Nanobody design against a bacterial response regulatory domain-containing protein

Target sequence: MKRIIILNEDLETQMRMYLALSTRYKVEIAEDEAMLMRMIRRKKPRLIFLDGEYSGYAREGKSITKTVRKIKKKYNELHVIAVLNSHANKETNSDHVLYHPVNEKDVRDAVQSLLELSPLTF

Starting nanobody, numbered sequentially along the chain: QVQLVESGGGLVQPGGSLRLSCVDSRSISSFYFKNWYRQAPGKERELVAALSWDDLALYADSVKGRFTISRDNAKNTVYLQMRDLKPEDTAVYYCNLFSMGSSGSDPWGQGTQVTVSS

All structures here are models, and each gain, loss or tie in binding is computed rather than measured.

The first candidate is L56R in CDR2, where the binder's leucine rests against target Leu11 and Glu12. Placed in the parent sequence, it seems unfavorable to predicted binding. Arginine lies against target Leu11 and Met15 and makes no salt bridge with Glu12, so its charge probably goes unrewarded on a largely nonpolar patch.

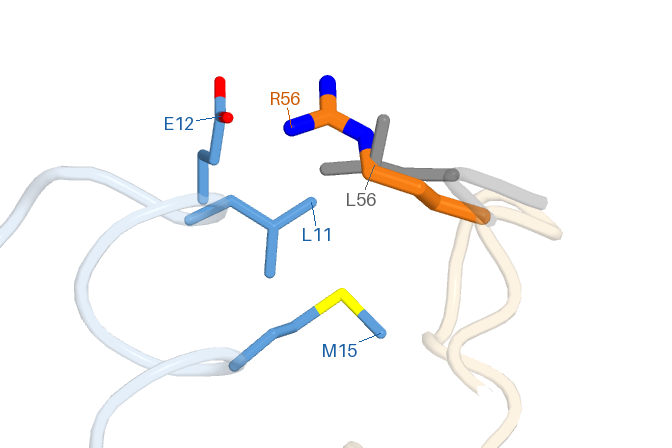
L56R beside target Leu11, Glu12 and Met15, with the old side chain gray, the new one orange and target residues blue. In every panel, a dashed line is a polar contact in that particular model; some don't hold up in repeat predictions, and the text doesn't count them.

F98H changes a CDR3 phenylalanine that sits against target Tyr18 and Ile29. The computed verdict on binding is unfavorable. Histidine keeps Tyr18 but loses Ile29, apparently giving up hydrophobic contact without gaining a polar bond in exchange.

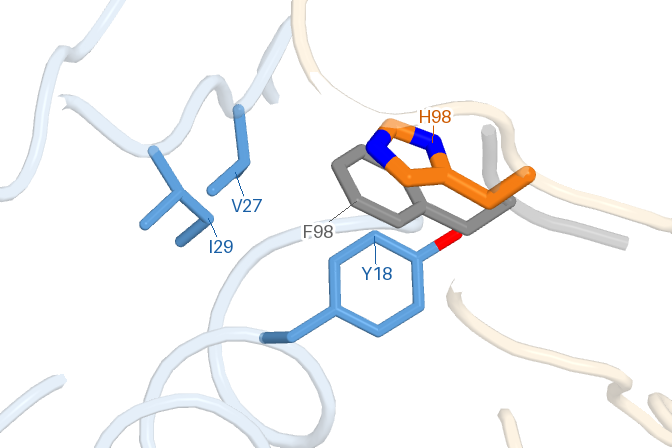
F98H with target Tyr18, Val27 and Ile29.

S102E+G104D alters two CDR3 residues, the serine grazing target Glu28 and Lys43 and the glycine grazing target Lys26. According to the model, the pair leaves binding about the same, and it is not kept. Glu102 has a backbone hydrogen bond with Lys43, while Asp104 only brushes target Arg3 and Lys43. Neither acid forms a salt bridge, which may explain the indifference.

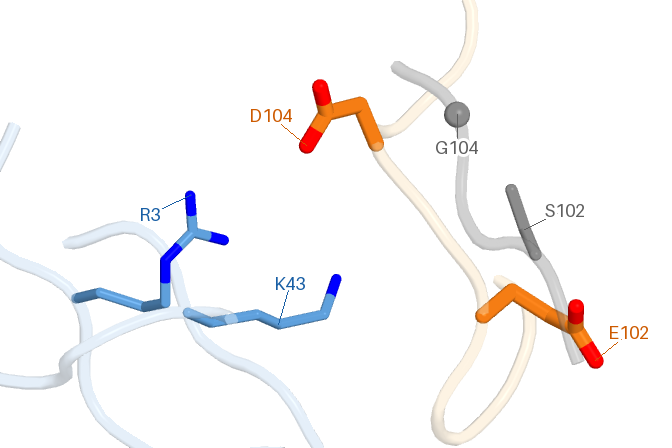
S102E+G104D near target Arg3 and Lys43, with the old binder superimposed on the new pose.

F98D puts an acid in place of the phenylalanine that meets target Tyr18 and Ile29. Bearing this mutation, the binder is predicted to bind more strongly, and it becomes the parent sequence. Asp98 hydrogen-bonds to Tyr18 and forms a salt bridge with target Lys26, partnerships that histidine lacked and that plausibly outweigh the lost ring.

The surroundings shift too. Binder Tyr32 gains a hydrogen bond to target Glu31, and binder Met100 settles against target Tyr18 and Glu28. Binder Tyr32, Phe33 and Tyr37 lose their contacts with target Leu11, Gln14 and Ser22, respectively.

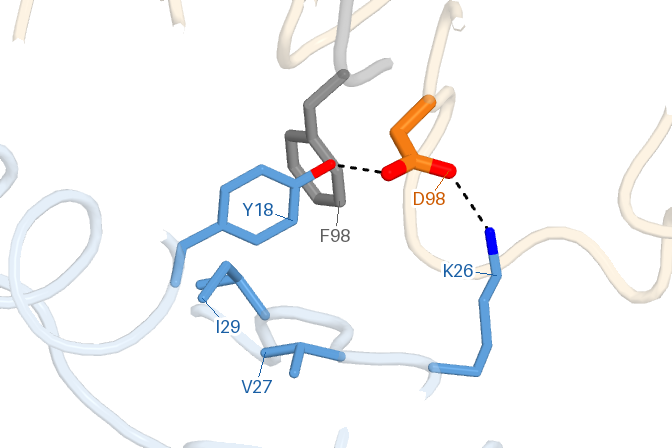
F98D with target Tyr18, Lys26, Val27 and Ile29.

D98I+G101R replaces that aspartate, bonded to target Tyr18 and Lys26, and a glycine whose backbone hydrogen-bonds to target Glu28. Modelled in complex, this candidate looks like a much weaker binder. Ile98 still meets Tyr18 but makes neither polar bond, and Arg101 merely skims target Glu28 and Lys43. Binder Asn35 also loses its hydrogen bond to Tyr18, although binder Tyr37 regains target Ser22. Disrupted bonding around Tyr18 is a likely cause, but either mutation could contribute.

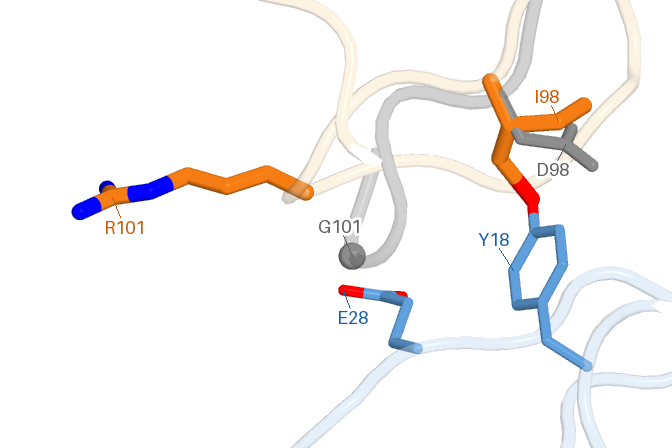
D98I+G101R near target Tyr18 and Glu28, with the old binder overlaid on the new pose.

D54L+L56K changes a CDR2 aspartate at the fringe of target Leu11 and the leucine now covering target Leu11, Glu12 and Met15. In the parent sequence, the pair appears highly unfavorable to computed binding. The model finds no reliable placement for the binder, so there are no new contacts to interpret. The result echoes L56R, but D54L may share the responsibility.

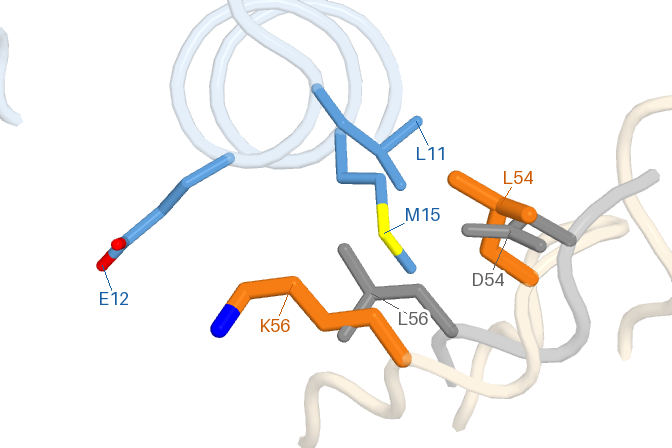
D54L+L56K with target Leu11, Glu12 and Met15.

F33W+S102W introduces two tryptophans. Binder Phe33, in CDR1, nestles against target Met15, Tyr18 and Ile29, while binder Ser102 has a backbone hydrogen bond with target Lys43. The predicted verdict is strongly unfavorable. Again, the modelled arrangement is too uncertain to read. Crowding by the large rings is conceivable, but neither site can be singled out.

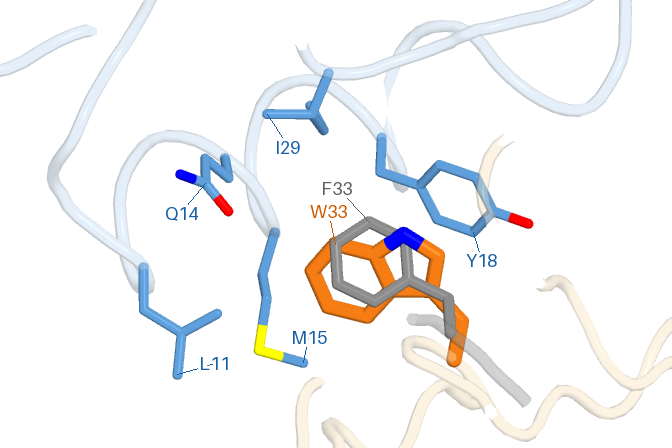
The F33W site with target Leu11, Gln14, Met15, Tyr18 and Ile29.

L56I swaps the leucine on target Leu11, Glu12 and Met15 for its isomer. According to the model, this greatly decreases binding. Isoleucine retains Leu11 and Met15 but, like arginine, loses Glu12. Branching closer to the backbone may spoil the fit, suggesting that hydrophobicity alone is insufficient here. The modest change in contacts does not explain the size of the drop.

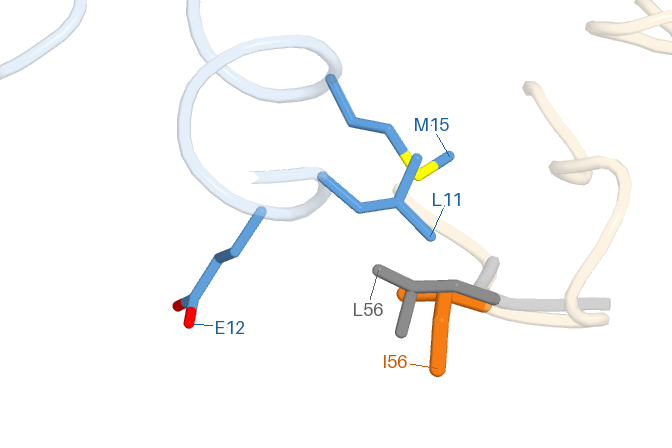
L56I against target Leu11, Glu12 and Met15.

S52G removes a small CDR2 side chain lying against target Leu11 and Met15. With this mutation, the binder is expected to bind less strongly. Glycine hardly reaches Met15, and a new contact between binder Asp54 and Leu11 does not compensate. Serine probably fills a small space, and glycine may also loosen the loop.

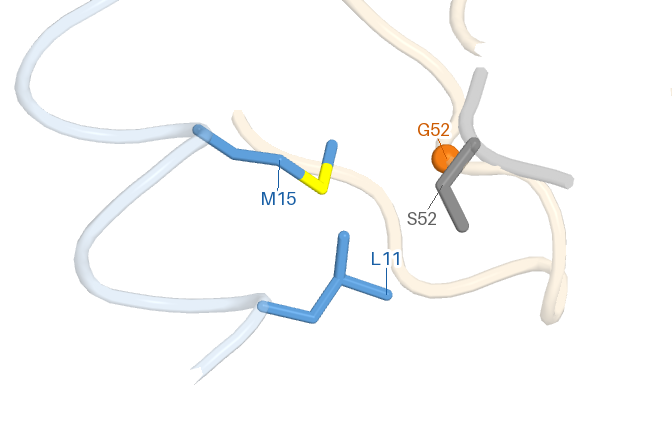
S52G next to target Leu11 and Met15.

M100V+G101T changes a CDR3 methionine spread over target Tyr18, Glu28 and Ile29, along with the glycine whose backbone bonds to Glu28. The modelled candidate is seemingly a stronger binder and becomes the parent sequence, carrying F98D with it.

Val100 sits against Ile29 and makes a backbone-to-backbone hydrogen bond with it. Thr101 reaches target Met35 and has a backbone hydrogen bond with target Lys43. Meanwhile, binder Ser102 loses its bond to Lys43, and binder Tyr32 its bond to target Glu31. Valine and threonine both favor an extended backbone, which may help the loop lie along the target strand containing Ile29. The credit belongs to the pair, since neither is tried alone.

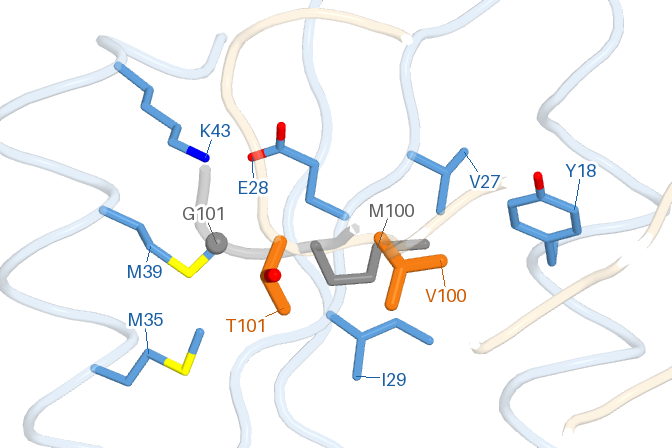
M100V+G101T with target Tyr18, Val27, Glu28, Ile29, Met35, Met39 and Lys43.

S105T adds a methyl group to a CDR3 serine that has no lasting contact with the target. It seems inconsequential for predicted binding and is not carried forward. Threonine is equally unengaged, so the extra group presumably has nothing to act on.

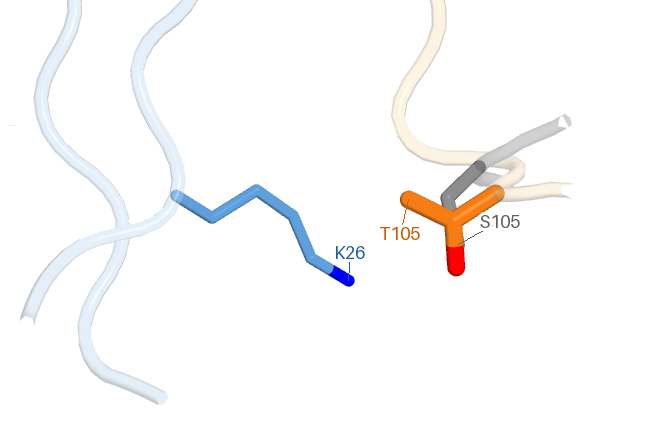
S105T, with target Lys26 drawn.

Y32F+S103Q alters a CDR1 tyrosine that hydrogen-bonds to target Gln14 and leans on Gln14 and Ile29. It also replaces a binder serine loosely bordering target Arg3, Lys26, Glu28 and Lys43. The computed verdict is unfavorable. Phe32 contacts target Leu11 and Ile29 but no longer Gln14, and Gln103 only grazes Lys43. The missing hydroxyl is a reasonable explanation, though its effect is not isolated.

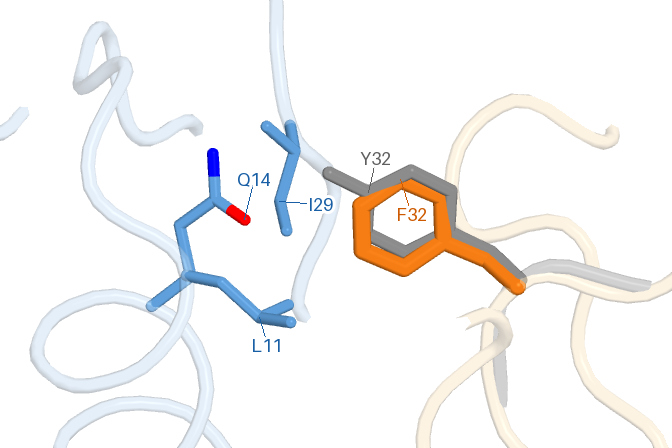
The Y32F site with target Leu11, Gln14 and Ile29.

D98N+S102G neutralizes the aspartate that touches and hydrogen-bonds to target Tyr18, and trims a serine on the outskirts of target Lys26, Glu28 and Lys43. The model indicates that this sharply decreases binding. Asn98 is left with slight contact to Tyr18, and Gly102 stays peripheral. Binder Tyr32 and Phe33 both lose target Ile29, and binder Leu47 loses its backbone hydrogen bond with target Thr23. The carboxylate may help seat the wider interface, although added flexibility from glycine could also matter.

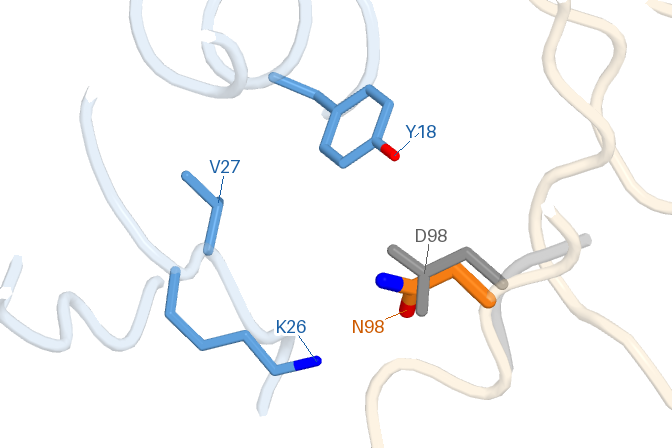
The D98N site with target Tyr18, Lys26 and Val27.

Y32G strips away the binder tyrosine that bonds to target Gln14 and lies against Gln14 and Ile29. Bearing this mutation, the binder is predicted to bind far less strongly. Glycine holds no stable contact, and binder Val100 newly meeting target Tyr18 does not make up for it. The loss exceeds that of the Phe32 candidate, suggesting that the ring matters as well as the hydroxyl.

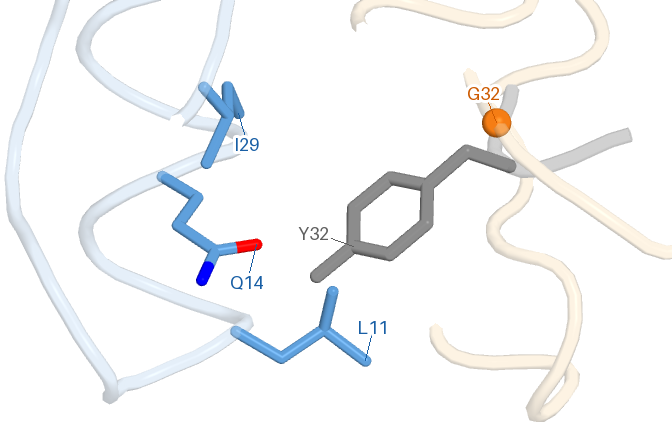
Y32G with target Leu11, Gln14 and Ile29.

G104T gives a side chain to the CDR3 glycine just within reach of target Lys26. In the modelled complex, the candidate seems no different as a binder, and the parent sequence stays. Threonine is just as marginal to Lys26, consistent with the tolerance seen when aspartate occupied this position.

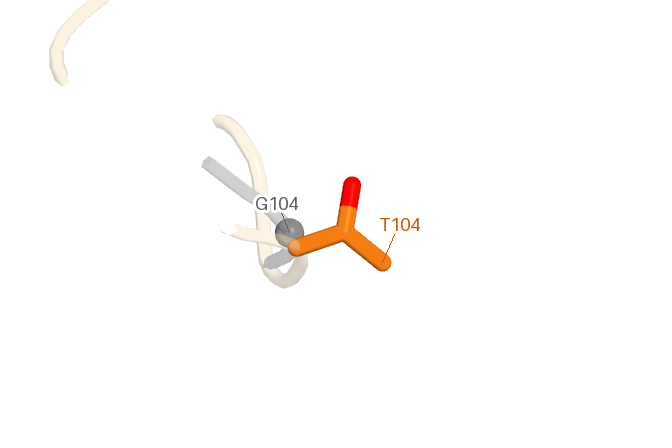
G104T, with no target residue close enough to be drawn.

L56D+S103Y replaces the leucine over target Leu11, Glu12 and Met15 and the serine loosely adjoining target Arg3, Lys26, Glu28 and Lys43. Placed in the parent sequence, the pair seems very unfavorable to predicted binding. Asp56 keeps only Leu11, Tyr103 has no consistent partner, and binder Leu47 loses its backbone bond with target Thr23. A short acid probably covers this patch poorly and may be repelled by Glu12, though the tyrosine could contribute to the loss.

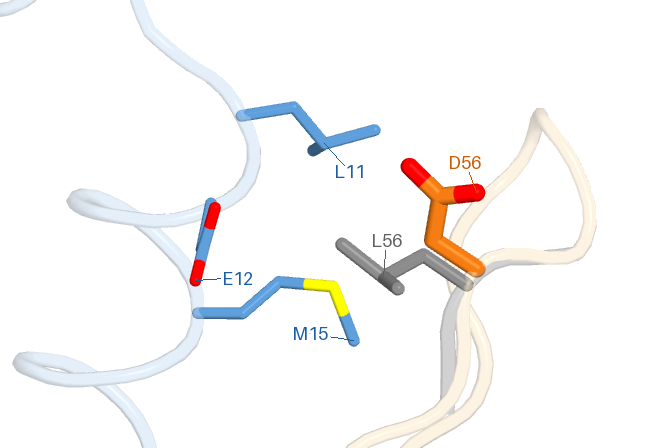
The L56D site with target Leu11, Glu12 and Met15.

The best design overall is F98D+M100V+G101T, which is predicted to bind far better than the starting nanobody and has a confidently modelled interface.

Final sequence: QVQLVESGGGLVQPGGSLRLSCVDSRSISSFYFKNWYRQAPGKERELVAALSWDDLALYADSVKGRFTISRDNAKNTVYLQMRDLKPEDTAVYYCNLDSVTSSGSDPWGQGTQVTVSS

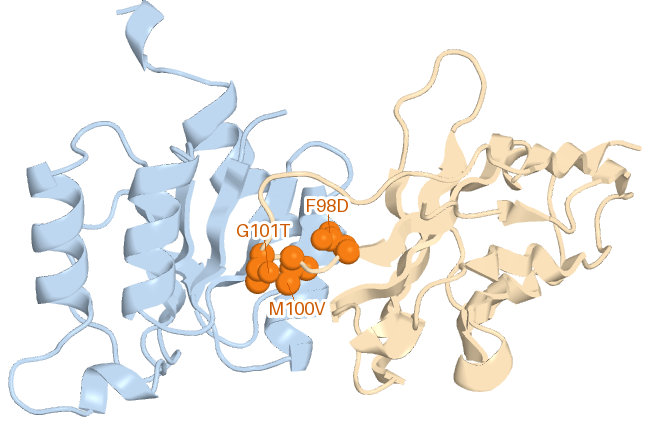
The whole final complex, with the target pale blue, the binder pale orange and the side chains that differ from the start as orange spheres.

The predictions favor a binder that closely covers the target's helical face from Leu11 to Leu19. That means leucine at binder position 56, where every candidate with a replacement does worse, and a small side chain such as serine rather than glycine at 52. In CDR1, they favor keeping Tyr32 for target Gln14 and Ile29, and Phe33 for target Met15, Tyr18 and Ile29.

In CDR3, the preferred residue at 98 is aspartate, which joins binder Asn35 in hydrogen-bonding to target Tyr18. Its salt bridge to target Lys26 does not persist in the final model, making the Tyr18 bond the steadier feature. The beta-branched pair Val100 and Thr101 is favored for engaging target Ile29, Met35 and Lys43.

Other contacts go untested. Binder Leu58 lies on target Met15 and Arg16, binder Leu47 meets target Tyr18, Leu19 and Thr23, and binder Glu44 forms a salt bridge with target Arg24. Binder Asp61 sits near the like charge of target Glu104, a possible liability.

The models argue against charge or isoleucine at binder position 56, losing the ring at 32, neutral replacements for Asp98, and paired tryptophans at 33 and 102. Binder positions 104 and 105 tolerate the changes tried but show no predicted gain from them.